# Recognizing an Alanine-Rich Helix with a Minibinder

A helix rich in alanine and glycine gives a partner little to grip. Such a helix forms most of this site on an HTH domain-containing protein from Sphingobium, where a few larger nonpolar side chains interrupt a shallow surface bordered by polar groups.

Target sequence: MLNALFDRQQPMSVTELETHLRCTRRDLWAAIRHQHQLGNVRKDQPISLTASAHIAIAAGRLAGAMAVAA

Starting binder, 93 residues: HRKLRAIERRLDELDRRVERTYAASEGTGEGPEAREAYEFFREFASGTRRLLGEAERREPATILRELAELAADFRRKARRGYRFFAEVFLGLQ

Predicted starting complex, target first:
């Protein structure tokens, strides 16, 4: 879910996320609630990353690029 | 140095995204957490650019090793003080 939101660079509806992740809507809402509790996604629809989550994922992607190059 | 160029391109892309995201976060109520994340990223990116700037005068293999060590250091910092980074920055699944 978080990787899809980061790569899309735009908010995604629940329907779009269901299609992209190929999961049930029940499982998707459970993941959204969990990520909202962690502060990684916003409560409102369409579903979007918080600014801190965007930046944290970007830092992780930069670190990953160093591991791949090594 | 092809690997170093790949890291630099990735940094440039991520830097643009982070700057845009941080700028959009102003006045949204997410400011304190976004600022904390932004400062962490900037420190990491700044260290990365410094090492990339040394590539003309140093062996590429040494620079790549130091970049990996920098990434490992920043992963340790995330564990110690940035709970919202723990799942995301460390790549936990």
């Amino acid at each position: 879910m978080l990787n899809a939101l980061f790569d899309r660079q735009q908010p995604m509806s629940v329907t779009e996320l269901e299609t992209h992740l190929r999961c049930t809507r029940r499982d998707l809402w459970a993941a959204i609630r969990h990520q909202h509790q962690l502060g990684n996604v916003r409560k409102d629809q369409p579903i979007s990353l918080t600014a801190s989550a965007h930046i944290a994922i970007a830092a992780g992607r930069l670190a990953g690029a160093m591991a791949v190059a090594a | 140095h092809r690997k170093l160029r790949a890291i630099e391109r990735r940094l440039d892309e991520l830097d643009r995204r982070v700057e845009r995201t941080y700028a959009a976060s102003e006045g949204t109520g997410e400011g304190p957490e976004a600022r904390e994340a932004y400062e962490f990223f900037r420190e990491f990116a700044s260290g990365t650019r410094r090492l990339l700037g040394e590539a003309e005068r140093r062996e590429p293999a040494t620079i790549l090793r130091e970049l990996a060590e920098l990434a490992a250091d920043f992963r340790r910092k995330a564990r110690r003080g940035y709970r919202f980074f723990a799942e995301v920055f460390l790549g936990l699944q």

All structures and binding effects here come from computation rather than experiment. The binder's three helices and a loop initially cover target Ile55, Ala59, Leu62 and Met66, while binder Glu30 forms a salt bridge with target Arg42. Each variant edits the baseline, the best design so far. Residues belong to the binder unless identified as the target's.

## 1. Arg17 to Leu, Glu30 to His, Ala37 to Thr

Together these edits leave predicted binding about the same. Leu17 keeps arginine's packing against target Phe6 and Gln9 but loses its backbone hydrogen bond. His30 reduces the salt bridge with target Arg42 to a hydrogen bond, while Thr37 gains one to target Ser52. Gains and losses may cancel, and the baseline stands.

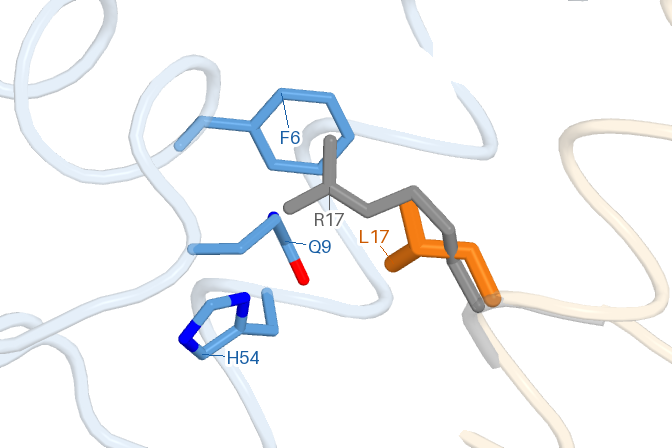
Arg17 (gray) to Leu (orange), with target Phe6, Gln9 and His54 in blue. Throughout, dashed lines are the polar contacts of just the one model drawn; the text goes by what most predictions agree on, which may be fewer bonds.

## 2. Glu33 to Tyr, Tyr38 to Met, Leu67 to Asn

This variant ranks lower and is set aside. In the baseline, Leu67 of helix 3 rests against target Met66, while the other two residues only graze the target. A polar amide may suit methionine poorly, but the variant cannot be placed reliably, so the cause remains uncertain.

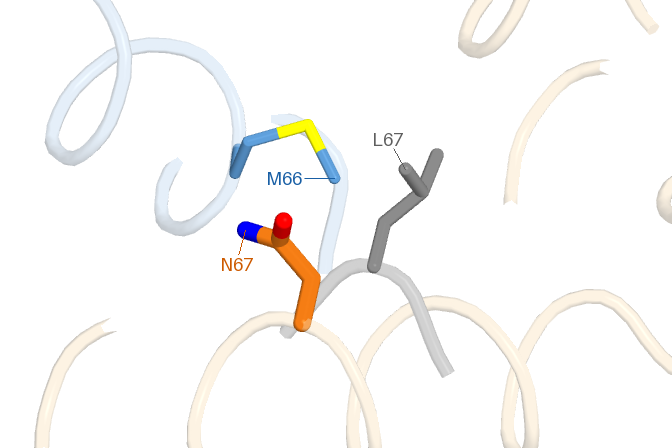
Leu67 to Asn, with target Met66.

## 3. Ala45 to Leu

The model finds no clear difference, and alanine stays. Ala45, on helix 2, lies just within reach of target Leu62, yet the larger leucine finds no lasting contact. Elsewhere, Leu70 gains target Met66 as Phe41 loses target Ala58.

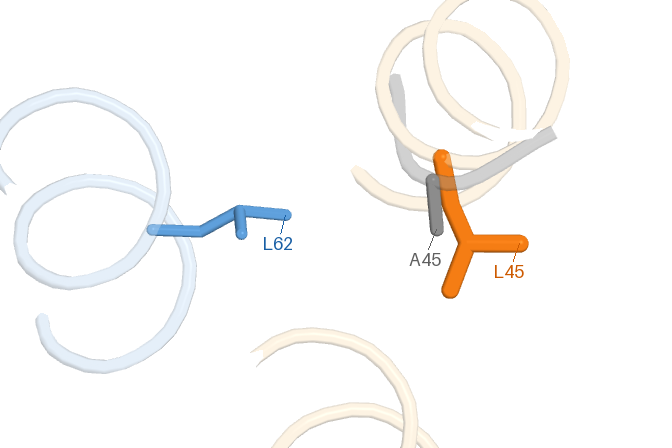
Ala45 to Leu, with target Leu62.

## 4. Leu14 to Thr

Predicted binding holds level, leaving the baseline in place. From helix 1, leucine reaches target Phe6, Ala58, Arg61 and Leu62, of which the shorter threonine keeps Ala58 and Leu62. Arg10 also loses its proximity to target Arg61, perhaps offsetting the reduced packing.

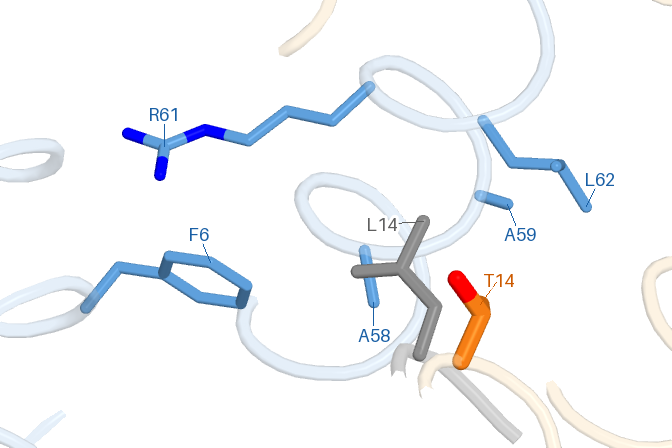
Leu14 to Thr, with target Phe6, Ala58, Arg61 and Leu62.

## 5. Phe40 to Trp, Leu64 to Met, Phe89 to Ile

The combination ranks alongside the baseline and is not retained. Trp40 loses phenylalanine's contact with target Ala59, and Ile89 only skims the surface where Phe89 covers target Ala59 and Gly60. Met64 settles against target Ala69, possibly compensating.

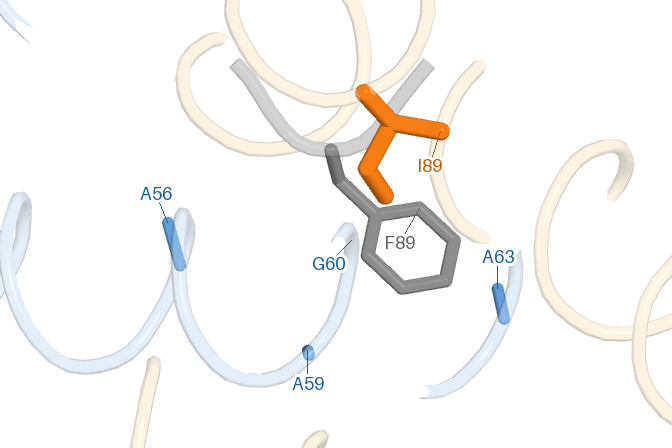
Phe89 to Ile, with target Ala56, Ala59 and Gly60.

## 6. Phe40 to Gln

This edit has little predicted effect, so phenylalanine remains. Glutamine gives up the contact between this helix 2 position and target Ala59. Tryptophan does likewise in variant 5, suggesting that the contact is dispensable.

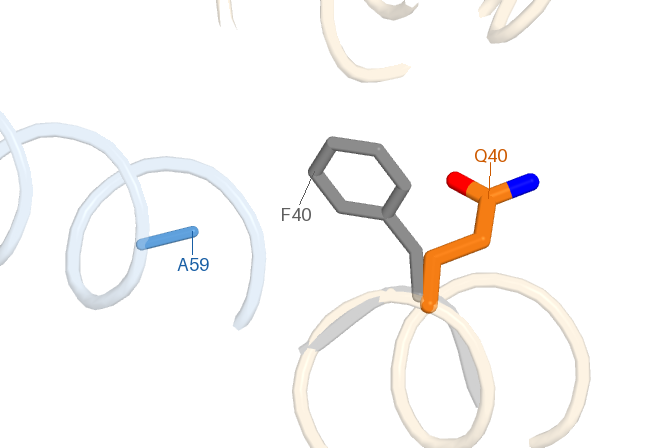
Phe40 to Gln, with target Ala59.

## 7. Arg75 to Tyr

By the model, binding is about as likely as before, and the edit is dropped. On helix 3, arginine brushes target Ala63 and Gly64, whereas the tyrosine ring lies against that alanine. The added nonpolar contact apparently counts for little.

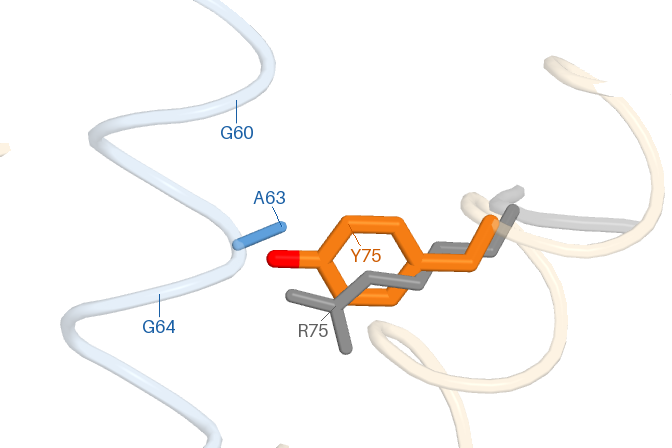
Arg75 to Tyr, with target Gly60, Ala63 and Gly64.

## 8. Thr21 to Leu, Ala34 to Met, Val88 to Phe

The variant is predicted to bind worse and is discarded. In the baseline, Thr21 meets target Ala51 and His54, Ala34 sits near the start of that target helix, and Val88 meets target Ala56 and Ile57. Enlarging all three may crowd the interface, although no dependable structure is available to show this.

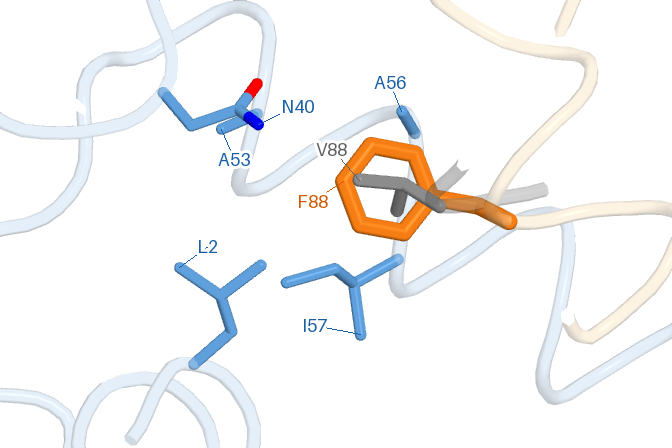
Val88 to Phe, with target Ala53, Ala56 and Ile57.

## 9. Glu33 to Pro, Phe44 to Leu, Phe85 to Asn

These edits are predicted to stabilize the complex, and all enter the baseline. On helix 2, Leu44 covers the same target residues as phenylalanine: Ala59, Leu62, Ala63 and Met66. In the loop, Asn85 exchanges packing against target Ala56 for a hydrogen bond to target Asn40.

Pro33, like glutamate, hardly reaches target Ser52, but neighboring Ala34 now meets target Ala51. Proline often suits the first turn of a helix and may steady this one. No edit can be credited individually.

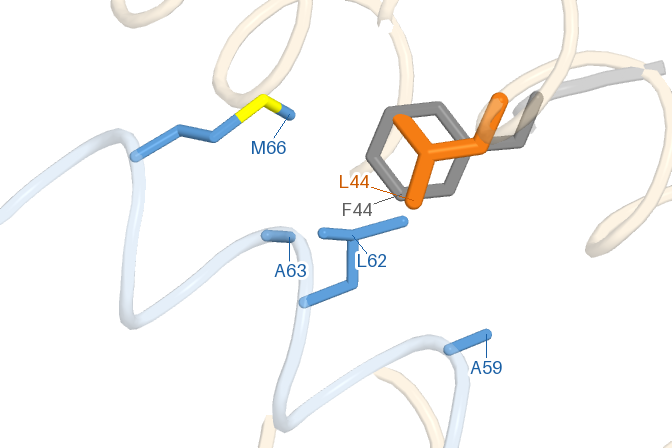
Phe44 to Leu, with target Ala59, Leu62, Ala63 and Met66.

## 10. Arg10 to Leu, Ala34 to Gln

The ranking scarcely moves, and neither edit is kept. Leu10 removes a positive charge from helix 1 near target Arg61, while Gln34 loosens alanine's contact with target Ala51. Reduced repulsion may balance poorer packing, or both effects may be small.

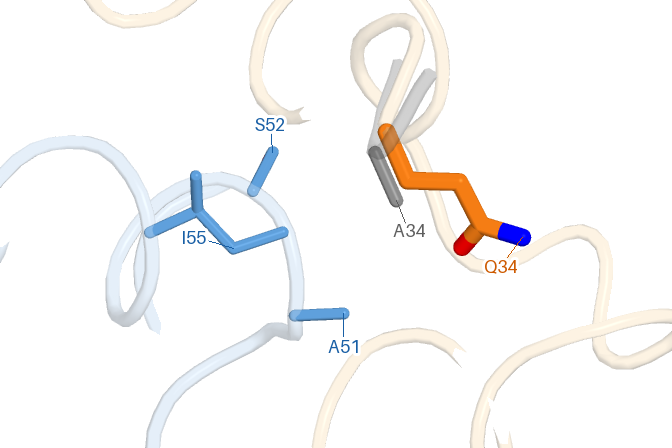
Ala34 to Gln, with target Ala51, Ser52 and Ile55.

## 11. Ser25 to Trp, Tyr38 to Leu, Phe89 to Gln

This set is predicted to diminish binding, so the baseline holds. Trp25 gains packing against target Ala51, and position 38 remains marginal. Polar Gln89 gives up the ring's cover of target Ala56 and Ala59, and Val88 also loses target Ala56. A loosened loop is a plausible cause, though variant 5 tolerates losing the same ring.

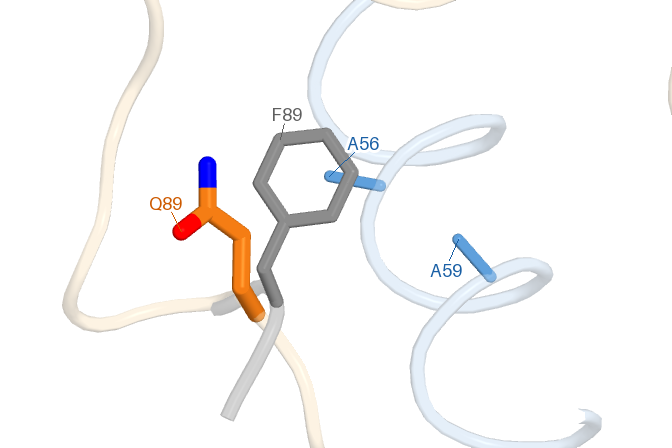
Phe89 to Gln, with target Ala56 and Ala59.

## 12. Leu14 to Trp, Tyr22 to Asp, Leu44 to Met

By the model, this variant is less likely to bind, and it goes no further. Trp14 and Met44 keep their predecessors' partners, but Asp22 on helix 1 loses tyrosine's contact with target Ile55. Ala34 and Phe41 also lose packing. Either a charge beside nonpolar surface or tryptophan's bulk could be responsible.

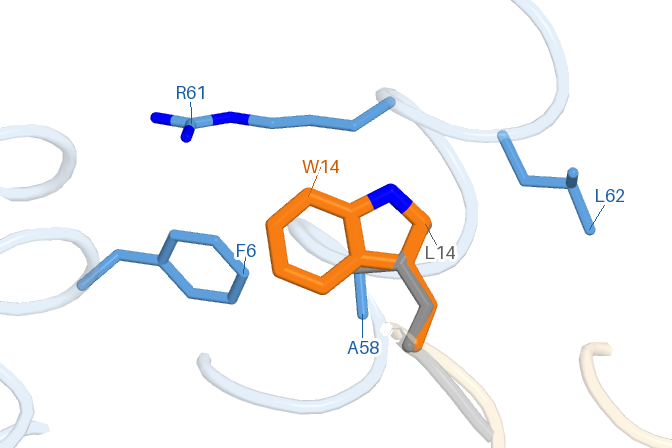
Leu14 to Trp, with target Phe6, Ala58, Arg61 and Leu62.

## 13. Arg10 to Leu, Arg75 to Gln, Arg83 to Pro

The resulting design is predicted to bind better and becomes the baseline. Leu10 removes the like charge near target Arg61, Gln75 remains peripheral, and loop position 83 has no persistent target contact before or after. Leu70 gains target Met66 as Leu44 releases it.

Shedding three positive charges may ease the approach to a site bearing arginines, and proline may stiffen the loop. Leu10 also occurs in the neutral variant 10, so it cannot simply take the credit.

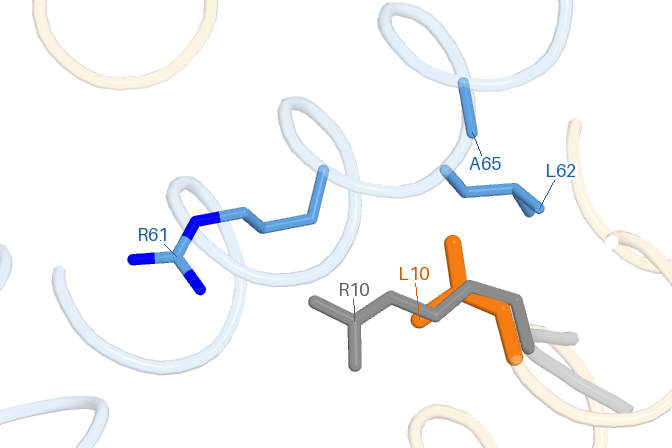
Arg10 to Leu, with target Arg61, Leu62 and Ala65.

## 14. Leu10 to Met

Predicted binding is essentially unchanged, and leucine stays. Flexible methionine rests against target Ala65, which leucine only brushes, while Leu14 loses target Arg61. Either uncharged side chain seems acceptable here.

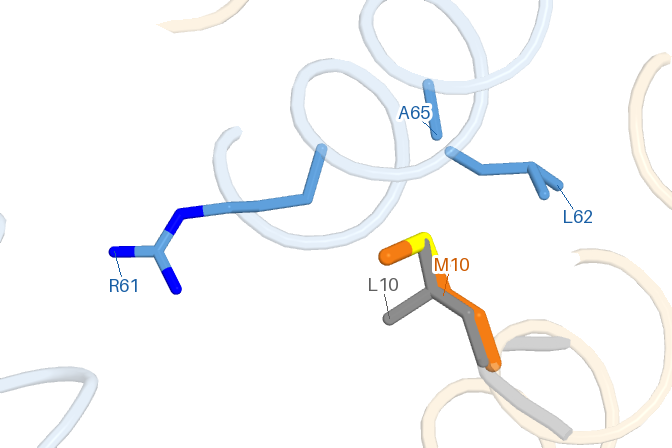
Leu10 to Met, with target Arg61, Leu62 and Ala65.

## 15. Leu14 to Val, Tyr22 to Phe

This pair ranks level with the baseline and is not adopted. Val14 retains only target Ala58, and Phe22 has less contact than tyrosine with target Ile55. Asn85 switches its hydrogen bond from target Asn40 to the backbone of target Ser52. As with threonine, position 14 appears to tolerate shrinking.

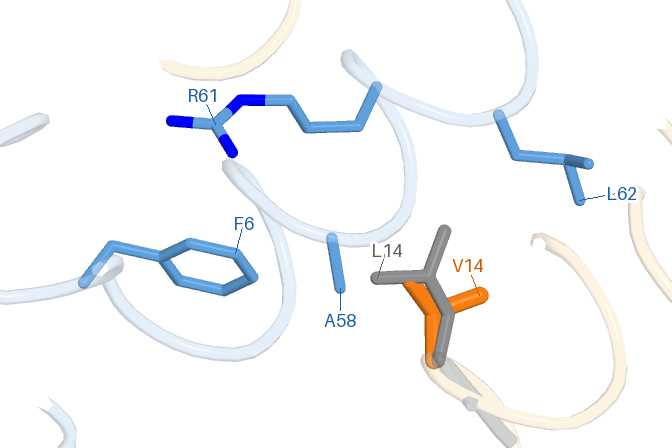
Leu14 to Val, with target Phe6, Ala58, Arg61 and Leu62.

## 16. His1 to Ser

The edit is predicted to boost binding and is carried forward. Neither residue at the binder's amino terminus makes a lasting contact with the target, so the contacts do not explain the gain.

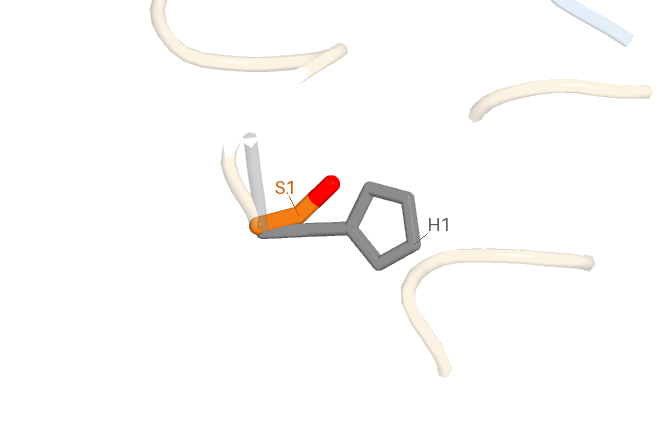
His1 to Ser, with no target residue close enough to draw.

## 17. Arg17 to Leu, Val88 to Leu

The variant ranks higher and replaces the baseline. On helix 1, Leu17 loses the hydrogen bond to the backbone of target Phe6 but still lies against target Phe6 and Gln9. In the loop, Leu88 adds target Ala53 to valine's partners, target Ala56 and Ile57. Leu10, Leu44 and Phe74 gain packing along the target helix, while Leu14 loses some and Thr21 loses a hydrogen bond.

Broader nonpolar coverage may explain the result. Leu17 appears in the neutral variant 1, which hints at a role for Leu88 without isolating it.

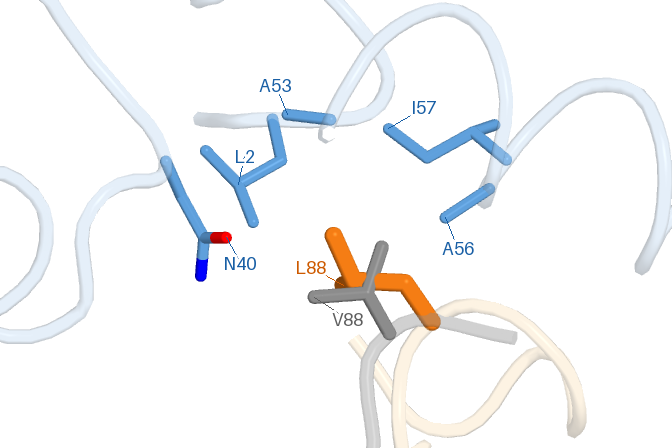
Val88 to Leu, with target Ala53, Ala56 and Ile57.

## 18. Ala34 to Arg, Leu64 to Glu, Leu88 to Tyr

These edits are predicted to destabilize the complex severely, and none is kept. Arg34 loses alanine's contact with target Ala51, and Glu64 brings a charge against target Ala70. Tyr88 keeps target Ile57 but leaves target Ala53 and Ala56 for target Leu2. Variant 8 also combines a long residue at 34 with a ring at 88, suggesting that this pairing fits poorly.

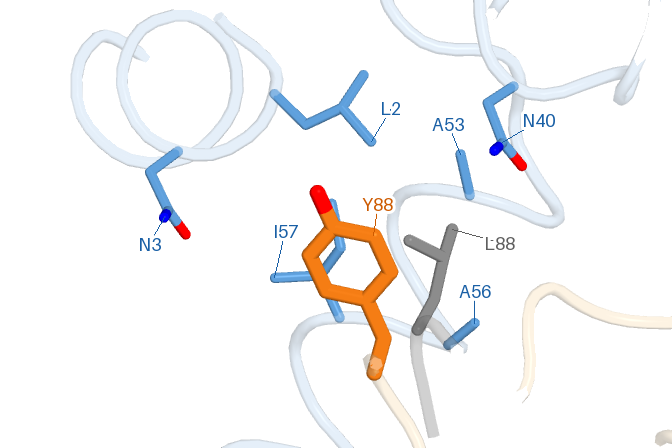
Leu88 to Tyr, with target Leu2, Ala53, Ala56 and Ile57.

## What the target asks of a binder

The best design is variant 17, which is predicted to bind far better than the start and has a confidently modelled interface. It carries Ser1, Leu10, Leu17, Pro33, Leu44, Gln75, Pro83, Asn85 and Leu88.

Final sequence: SRKLRAIERLLDELDRLVERTYAASEGTGEGPPAREAYEFFRELASGTRRLLGEAERREPATILRELAELAADFQRKARRGYPFNAELFLGLQ

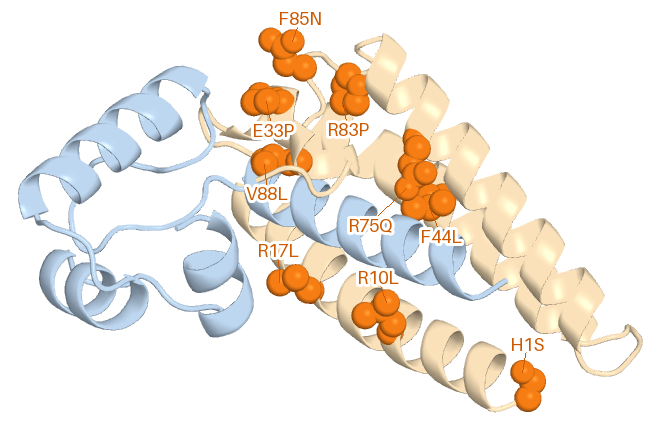
The final complex, with the target pale blue, the binder pale orange and side chains that differ from the start as orange spheres.

The predictions favor a continuous nonpolar lining around the target helix. Leucines 10, 11, 14 and 44 surround target Leu62, while Ile7, Thr48, Leu67, Leu70 and Ala71 enclose target Met66. Val18, Thr21 and Ala37 meet target Ile55, phenylalanines 41, 74 and 89 cover target Ala59, and Leu88 spans target Ala53, Ala56 and Ile57. Polar contacts lie at the rim, where Glu30, Lys3 and Gln93 pair respectively with the target's Arg42, Ala69 backbone and Asn3.

The favored designs have a small residue at 34, a medium aliphatic one at 88, and uncharged residues at 10, 17 and 75. Position 14 tolerates smaller side chains, and position 40 a polar one. The predictions discourage combining bulk at 34 with an aromatic ring at 88, or placing polar groups at 22, 67 and 89, although each warning rests on variants with several edits.